The target is acyl-(acyl-carrier-protein)--UDP-N-acetylglucosamine O-acyltransferase (LpxA), the enzyme that opens lipid A synthesis in Gram-negative bacteria. Structures and outcomes alike are computed by a predictive model, not measured in an assay.

Target sequence: MSRVDPRAAVSCPVPEGCTVEPFAVIGPEVVLSPGVIVGAHACIAGRTTLGRDVRIGPCAVIGTDPQDLKYAGEDTALEIGDRTVVREFANINRGTAATGKTVVGSDCLIMAYVHIAHDCRIGHRVIMANSVNLAGHVEVGDFATIGGLVPVHQFVRIGAYSMVGGGFRLPMDVPPFCLVGGHPMKVSSLNLIGLKRNGFTPERLDDLDRAFRLLFRDPGPVSTKAARITEEPGWGDDARALAGFLLSGSRGVIGS

Starting design, a 63-residue minibinder: SDEDEEEILENLRIYLDVLMLITDDDDDLEEVTEVFLEYYVDDDDEELKEKLKEILEEYLKRR

Modelled complex:
């Protein structure tokens, strides 16, 4: 059974198991999956698809137009994966013609006052703490955690399993598996807790530790050391993923 | 070294600052601190162990 408060304004079909709280406004192009909960006063607009058991907090504003000055009404989308929680006052925009959509994966926690701009691609099991602000075209890898009050520059890539400390502007890419923080902000270590909590074996951690030390502690250009990891035998898949990340991308990577 | 020690202490603070925002469960803060003690601190370095525990206590008092 679904529960739609009579004070809500719902213009789309409401599947079984959904709850729509008072004064929510849900537009005609929205697709709700079973089990979705929409909080009081939330606004869900545009061609927005919410996966199963997604929760939208009170006063969140989801699927609204890109804030990009060049957006001219193009028919673009927002997709939010299963079980993702979007907390109160968050704002998530649809994409522009550049990619067609904004995507947020499954099992994410998007905390209060977060802004996710157009054309972002957010992976699975991501946590964004309060007031994280993503500019357009930001990519966030699976299992990343971003601390509060972090404005993220457009086109930045935040690698999988990373931890970004709060309170600092993020102008450059964050490598996967790493803790980035401090004043000034730098790659300071592996994100050991995140890796352990996600089942990385001691062998995988040793592989990453060797790679981390070579890439960020030993002298010499990072690109040369990353190329060695990709070319030489004896490195695991995680070390190769870290090296590959460092060799790709256009914005450069936060230094150590 | 003193430089390595300061980095370890700062990294714990970075982690705990984020956790204060995303969880109300003191066990999460304790778990992070235990991982730091296990991974970054030699068994016989009691001074560093105490400094890490003092940081944890500071954060637990903020709740």
């Amino acid at each position: 059974m679904s529960r739609v408060d009579p004070r809500a304004a719902v213009s789309c079909p409401v599947p079984e198991g959904c709850t729509v709280e008072p004064f929510a406004v849900i537009g005609p192009e929205v697709v709700l999956s079973p089990g979705v909960i929409v909080g009081a006063h939330a606004c869900i607009a545009g061609r927005t698809t919410l996966g199963r058991d997604v929760r939208i907090g009170p006063c969140a504003v989801i699927g609204t137009d890109p804030q990009d000055l060049k957006y001219a009404g193009e028919d673009t989308a927002l997709e939010i994966g299963d079980r993702t929680v979007v907390r109160e006052f968050a704002n998530i925009n649809r994409g522009t013609a550049a990619t067609g959509k904004t995507v947020v994966g499954s099992d994410c926690l998007i905390m209060a006052y977060v802004h996710i701009a157009h054309d972002c691609r957010i992976g699975h099991r991501v946590i964004m703490a309060n007031s994280v602000n993503l500019a357009g075209h930001v990519e966030v890898g699976d299992f990343a955690t971003i601390g509060g009050l972090v404005p993220v520059h457009q086109f930045v890539r935040i690698g999988a399993y990373s931890m970004v400390g709060g309170g600092f502007r993020l102008p450059m890419d964050v490598p996967p598996f790493c803790l980035v923080g401090g004043h000034p902000m730098k790659v300071s270590s592996l994100n050991l807790i995140g890796l352990k909590r996600n089942g990385f074996t001691p062998e995988r951690l040793d592989d990453l530790d060797r790679a981390f030390r070579l890439l960020f502690r030993d002298p010499g250009p990072v690109s040369t050391k990353a190329a060695r990891i990709t070319e030489e035998p004896g490195w695991g898949d995680d070390a190769r993923a870290l090296a590959g990340f460092l060799l790709s991308g256009s914005r450069g990577v936060i230094g150590s | 070294s003193d430089e390595d020690e300061e980095e370890i202490l700062e990294n714990l603070r970075i982690y705990l600052d984020v956790l204060m925002l995303i969880t109300d469960d003191d066990d999460d803060l304790e778990e992070v601190t235990e991982v730091f003690l296990e991974y970054y601190v030699d068994d016989d370095d009691e001074e560093l162990k105490e400094k890490l525990k003092e940081i944890l206590e500071e954060y637990l008092k903020r709740r």

In the modelled complex, two binder helices lie across strands, loops and a helix of the target. On helix 1, the binder's Glu7 forms a salt bridge with target Arg217, and Asn11 rests on Leu179 and hydrogen-bonds to Ser188. Ile14 sits against Gly181, while Tyr15 reaches Met163, Leu179, Asn191 and Ile193. Further along, Val18 meets Gly147 and Met163, Leu21 covers Ala129, and Ile22 lies against Met111 and Ile127. On helix 2, Asp28 and Glu31 pair with target Arg197, Val32, Val35 and Phe36 gather around Ile193, and Tyr39 covers Leu192. This design is the initial baseline.

Per the model, binding after Ile14Arg/Phe36Tyr, relative to the baseline, moves downward. On helix 1, Arg14 still rests on target Gly181, as the isoleucine does. On helix 2, Phe36 loses its packing against Ile193, and Tyr36 only grazes Leu179 and Ser189. The lost apolar contact may contribute, but the pair cannot be separated here. The baseline stays.

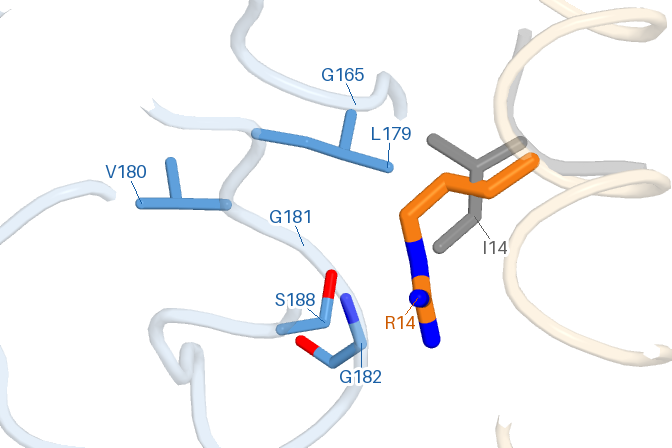
Ile14Arg, with the old side chain gray, the new one orange and target residues, including Leu179 and Gly181, blue. Only one of the repeated predictions is pictured each time, with dashes for its possible hydrogen bonds; the text follows the consensus of the predictions, so the two can differ.

Binding strength for the Val35Glu candidate seems level with the baseline. On helix 2, Val35 lies against target Ile193 and Lys196; Glu35 keeps Ile193 and adds a salt bridge with Arg197. Meanwhile Asp28 and Glu31 lose their own salt bridges with that arginine. The likely reading is an exchange of one acidic partner for others, with little net gain. The swap is not carried forward.

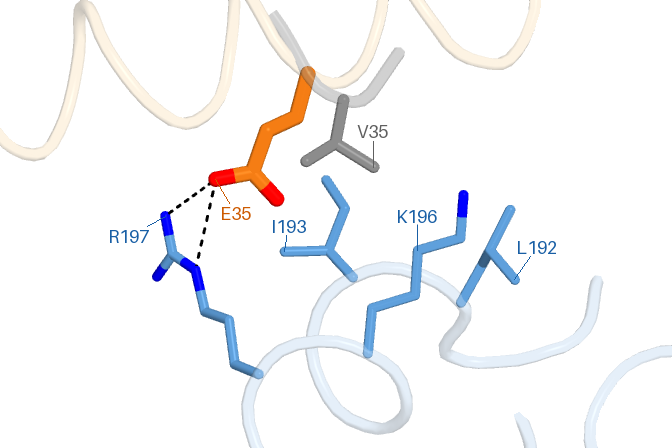
Val35Glu beside target Ile193, Lys196 and Arg197.

Applied to this binder, Ile22Met is predicted to be detrimental to binding the target. Near the end of helix 1, Ile22 fills a space between target Met111 and Ile127. Met22 keeps Ile127, gives up Met111 and picks up Thr145. Both side chains are apolar, so the difference probably lies in shape: the longer, more flexible methionine may fit less well. The baseline is unchanged.

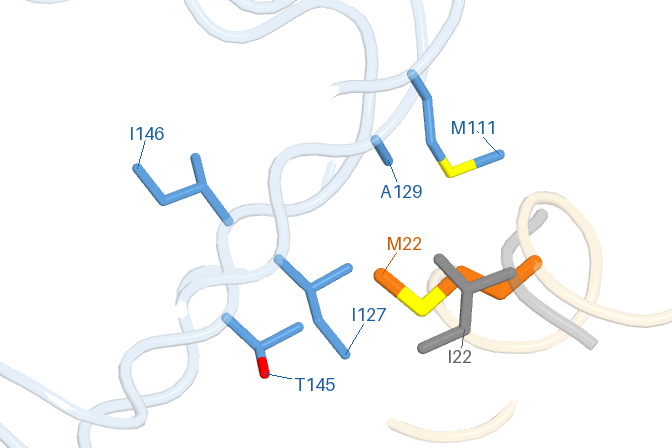
Ile22Met near target Met111, Ile127 and Thr145.

With Ile14Thr, the binder is expected to bind just as tightly. Ile14, midway along helix 1, rests on target Gly181. The smaller, more polar Thr14 makes only slight contact with Gly181 and its neighbors, among them Leu179 and Gly165. The isoleucine's packing here may be worth little. The baseline keeps Ile14.

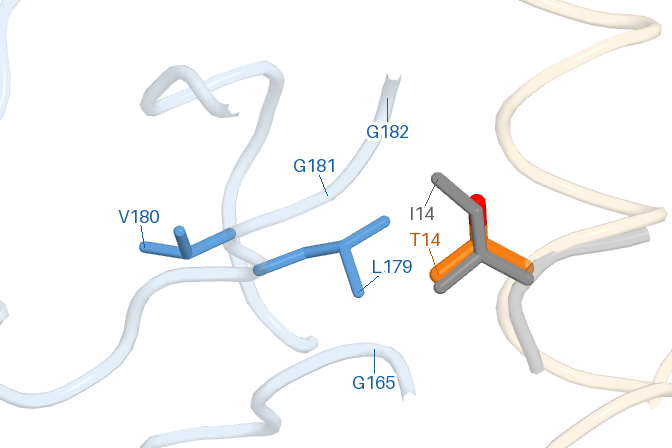
Ile14Thr facing target Gly165, Leu179 and Gly181.

Per the model, binding after Leu21Ile, relative to the baseline, moves neither up nor down. Leu21 covers target Ala129 from helix 1, and Ile21 does the same. The two side chains are apolar and equal in size, which plausibly explains the even result. Leu21 remains.

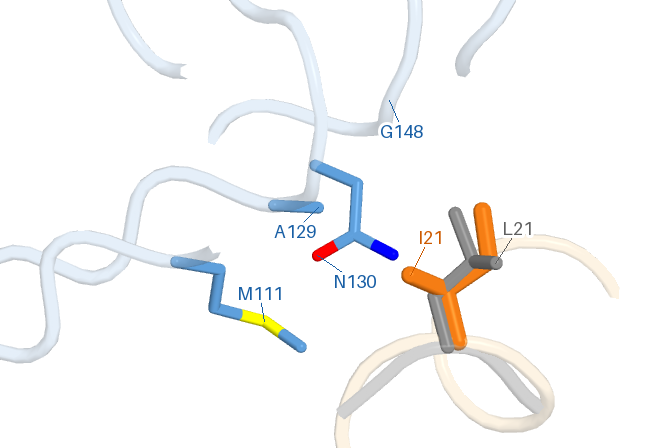
Leu21Ile over target Ala129, with Asn130 and Gly148 nearby.

Binding strength for the Glu10Lys/Tyr40Leu candidate seems level with the baseline. Neither original residue is strongly engaged: Glu10 brushes target Gly182, and Tyr40 lightly touches Ser189, Leu190 and Leu192. Lys10 merely grazes Ser188, and Leu40 keeps a faint touch on Leu192. Elsewhere, Asn11 gains a hydrogen bond to Ser189, while Asp28 loses Arg197 and Tyr39 loses Leu192. With little contact at stake at either site, a flat result is unsurprising, though opposing effects could be hidden. Neither swap is kept.

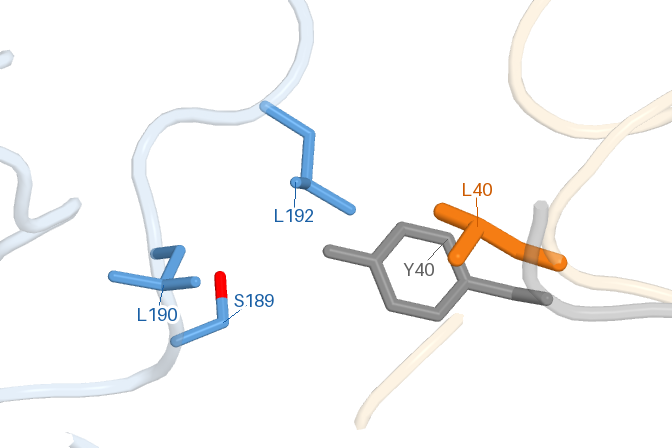
Tyr40Leu near target Ser189, Leu190 and Leu192.

Applied to this binder, Val18Ile is predicted to be detrimental to binding the target. Val18 on helix 1 sits against target Gly147 and Met163, and Ile18 retains both. Leu21 loses its contact with Ala129, while Glu7 gains one with Ser188. These contacts do not clearly explain the drop; the added bulk may simply be hard to accommodate. The valine stays in the baseline.

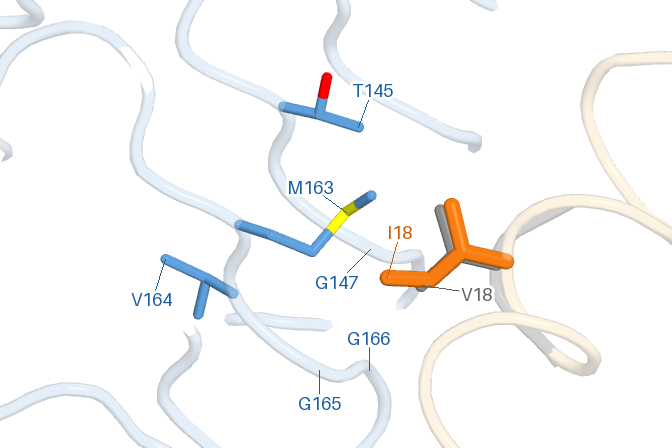
Val18Ile against target Gly147 and Met163.

With Asn11Arg, the binder is expected to bind more tightly. Asn11 on helix 1 rests on target Leu179 and hydrogen-bonds to Ser188. Arg11 keeps Leu179, adds packing on Ser189, and hydrogen-bonds to both serines and to the backbone of Ser188. It also lies near the like-charged Arg217, whose salt bridge passes from Glu7 to Glu3. Tyr15 gains a hydrogen bond to the backbone of Leu192. The longer side chain's wider polar reach probably outweighs the charge repulsion. Asn11Arg is carried into the new baseline.

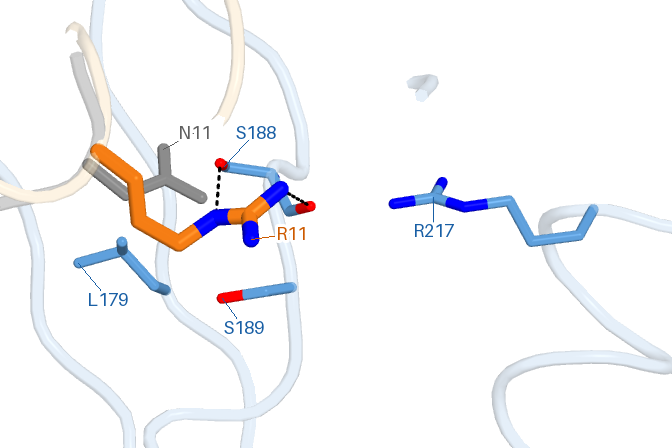
Asn11Arg reaching target Leu179, Ser188 and Ser189, with Arg217 close by.

Per the model, binding after Val35Glu/Tyr39Glu, relative to the baseline, moves upward. On helix 2, Val35 gives up Lys196, but Glu35 keeps target Ile193 and pairs with Arg197. Tyr39 rests on Leu192; Glu39 still does, and forms a salt bridge with Lys196. Tyr40 now hydrogen-bonds to Ser189 and to the backbones of Leu190 and Leu192. Against this, Asp28 loses Arg197, Ile22 loses Met111 and Tyr15 loses its bond to the Leu192 backbone. Acids facing a basic patch offer a sensible explanation, but the gain belongs to the pair: Val35Glu alone was level in the earlier background, and Tyr39Glu has not been tried alone. Both swaps enter the baseline.

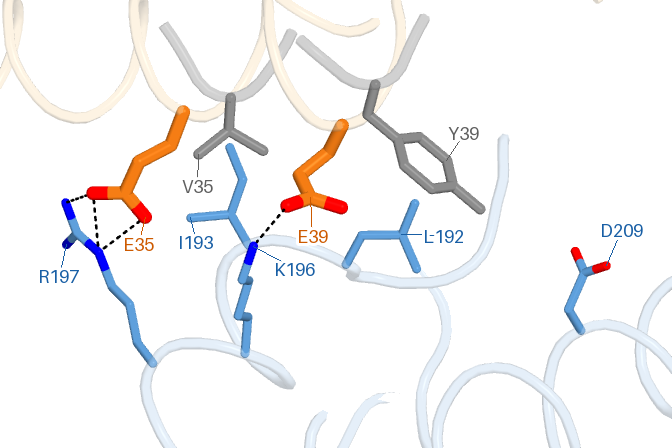
Val35Glu/Tyr39Glu facing target Leu192, Ile193, Lys196 and Arg197.

Binding strength for the Tyr15Asn candidate seems far lower than for the baseline. Tyr15, on helix 1, packs against target Met163, Leu179 and Ile193 and hydrogen-bonds to Asn191. Asn15 retains only faint contact with Met163 and Leu179. Glu3 also loses Arg217, and both Arg11 and Tyr40 lose hydrogen bonds to Ser189. A small polar side chain likely cannot replace the tyrosine's broad aromatic surface. The baseline retains Tyr15.

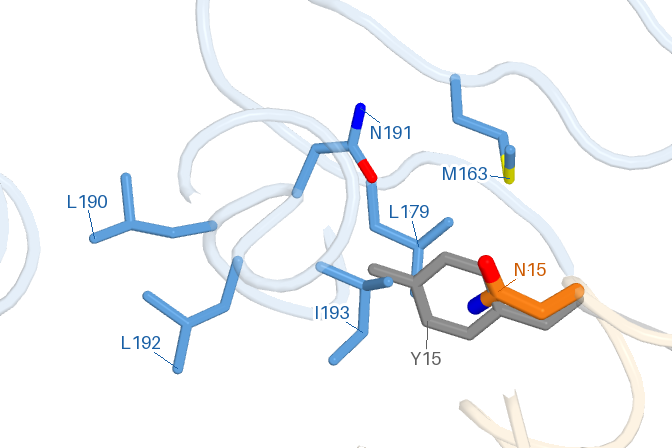
Tyr15Asn among target Met163, Leu179, Asn191 and Ile193.

Applied to this binder, Asp26Asn is predicted to be neutral for binding the target. Residue 26, at the start of helix 2, has no lasting contact with the target as either aspartate or asparagine. Removing one negative charge this far from the interface plausibly matters little. Asp26 stays.

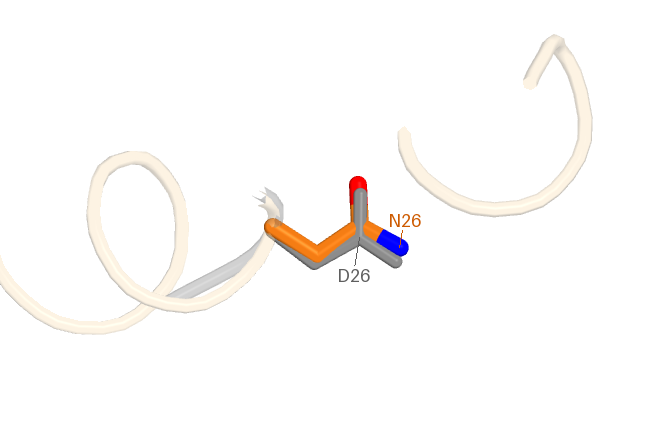
Asp26Asn, with no target residue close enough to be drawn.

With Leu19Tyr, the binder is expected to bind more tightly. Leu19 on helix 1 makes no stable contact with the target. Tyr19 packs against target Met163 and hydrogen-bonds to Arg197. The swap turns an idle position into a working one, probably because tyrosine combines an aromatic face with a polar hydroxyl. Leu19Tyr joins the baseline.

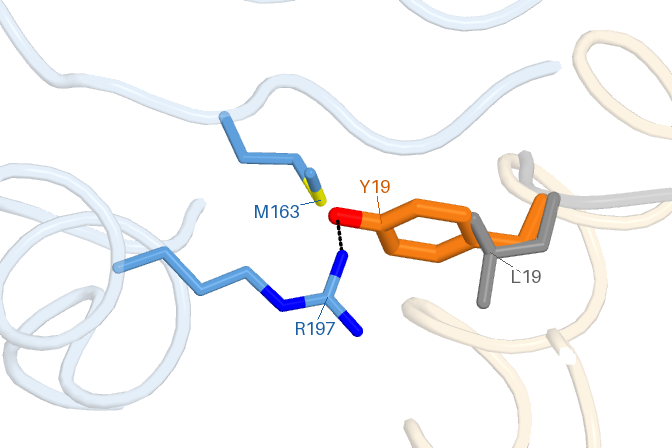
Leu19Tyr meeting target Met163 and Arg197.

Per the model, binding after Tyr19Asp, relative to the baseline, moves downward. Both of Tyr19's contacts, with target Met163 and Arg197, disappear, and Asp19 touches nothing consistently. Glu7 gains a salt bridge with Lys186, and Val32 and Tyr40 gain packing on Ile193, but Tyr40 loses its hydrogen bond to Ser189. Although aspartate's charge is opposite to that of Arg197, its short side chain probably falls short. Tyr19 is kept.

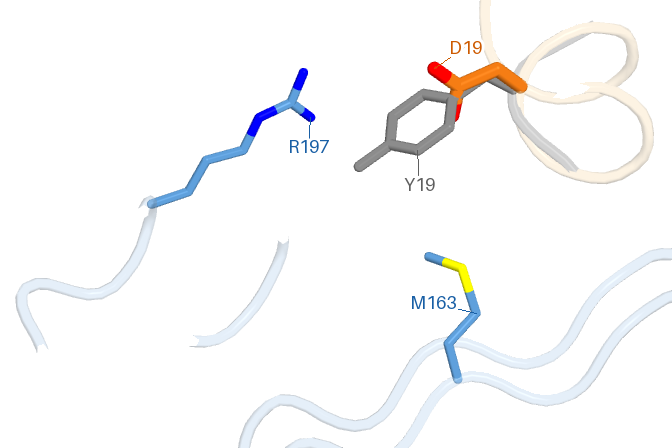
Tyr19Asp opposite target Met163 and Arg197.

Binding strength for the Ile14Thr candidate, now in the updated background, seems level with the baseline. Ile14 here rests on target Leu179 and Gly181, and Thr14 keeps only Leu179. As before, shedding some apolar surface at this point on helix 1 appears to cost little. The baseline keeps its isoleucine.

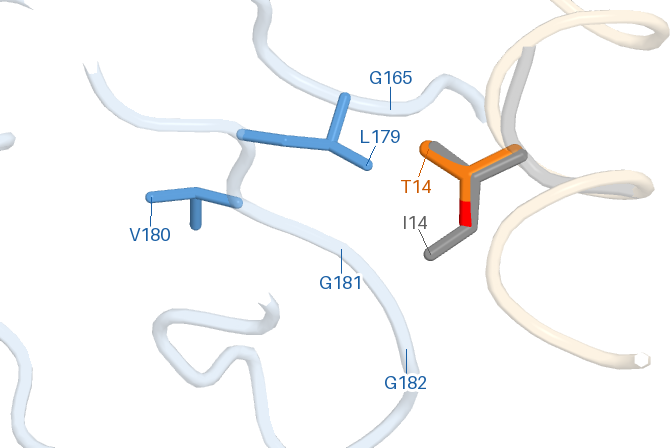
Ile14Thr in the updated background, near target Leu179 and Gly181.

Applied to this binder, Tyr40Leu is predicted to be strongly detrimental to binding the target. Tyr40 on helix 2 now packs on target Leu192 and hydrogen-bonds to Ser189 and to the backbones of Leu190 and Leu192. Leu40 manages only a light touch on Leu192. Glu38 also loses a salt bridge with Lys196, while Glu39 gains packing on that lysine. Leucine cannot form the side-chain hydrogen bonds, a likely reason why this swap costs far more than when Tyr40 was loosely placed. The tyrosine remains.

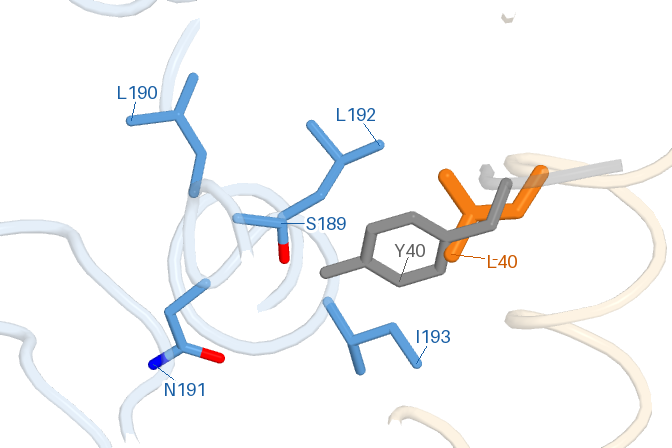
Tyr40Leu beside target Ser189, Leu190 and Leu192.

With Leu21Glu, the binder is expected to bind just as tightly. Leu21 on helix 1 covers target Ala129; Glu21 gives that up and hydrogen-bonds to the backbone of Gly148. A polar contact may roughly compensate for a small apolar one. The baseline is unchanged.

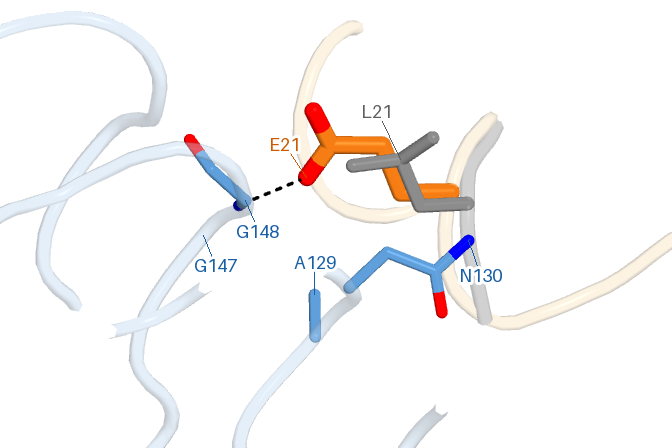
Leu21Glu near target Ala129 and Gly148.

Per the model, binding after Ile22Ser/Glu38Gln, relative to the baseline, moves downward. On helix 1, Ile22 packs on target Ile127, whereas Ser22 only skims Met111. On helix 2, Glu38's salt bridge with Lys196 vanishes, and Gln38 finds no lasting partner. Tyr19 also loses Arg197, although Tyr15 gains a hydrogen bond to the backbone of Ile193 and Glu39 packs on Lys196. Lost apolar surface and lost charge could each contribute; their shares are unknown. Neither swap is retained.

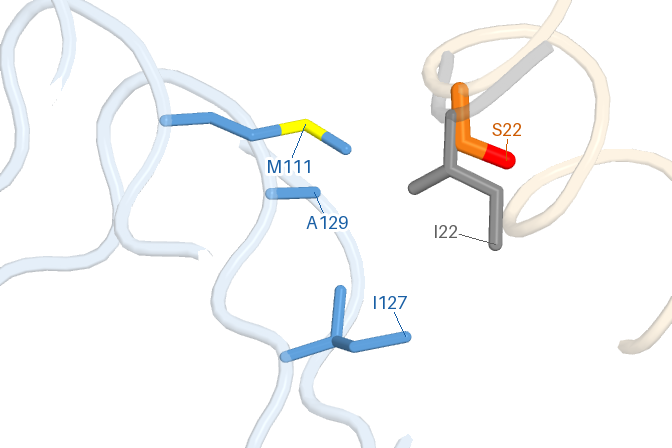
Ile22Ser near target Met111, Ile127 and Ala129.

The overall best is therefore the baseline carrying Asn11Arg, Leu19Tyr, Val35Glu and Tyr39Glu, predicted to bind far more strongly than the starting design.

Final design: SDEDEEEILERLRIYLDVYMLITDDDDDLEEVTEEFLEEYVDDDDEELKEKLKEILEEYLKRR

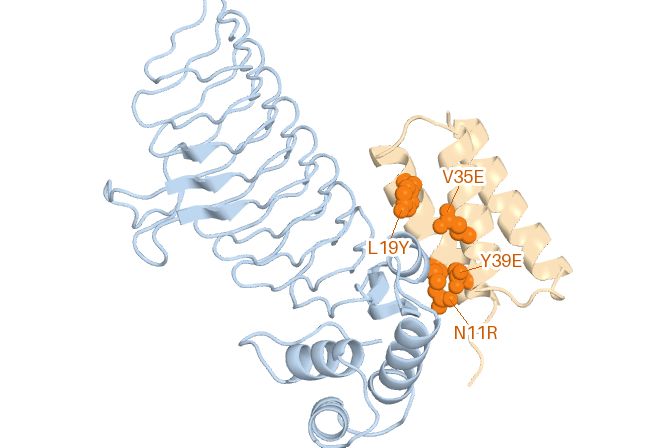
The whole final complex, with the target pale blue, the binder pale orange and the side chains that differ from the start shown as orange spheres.

For this target, the predictions favor a binder whose first helix places a tyrosine at position 15, over Met163, Leu179 and Ile193, and another at 19, where Met163 and Arg197 can both be met. At position 11, a long, hydrogen-bonding arginine suits Ser188 and Ser189 better than asparagine. Position 18 favors compact valine over isoleucine, and position 22 favors isoleucine over methionine; serine there also fared worse, but only alongside Glu38Gln.

On the second helix, acids at 35 and 39 suit the basic pair Arg197 and Lys196, though their benefit is shown only together. Glu38 may help with Lys196, and Phe36 may matter for its packing on Ile193, but each was changed only with another residue. Tyr40 is worth protecting once it hydrogen-bonds around Ser189 to Leu192. Positions 14 and 21 tolerate the single swaps tried, and 26 tolerates asparagine, so they offer room for other design needs. What the predictions advise against is trading a well-placed tyrosine for a small or purely apolar side chain, or assuming that an opposite charge helps when it is too short to reach its partner.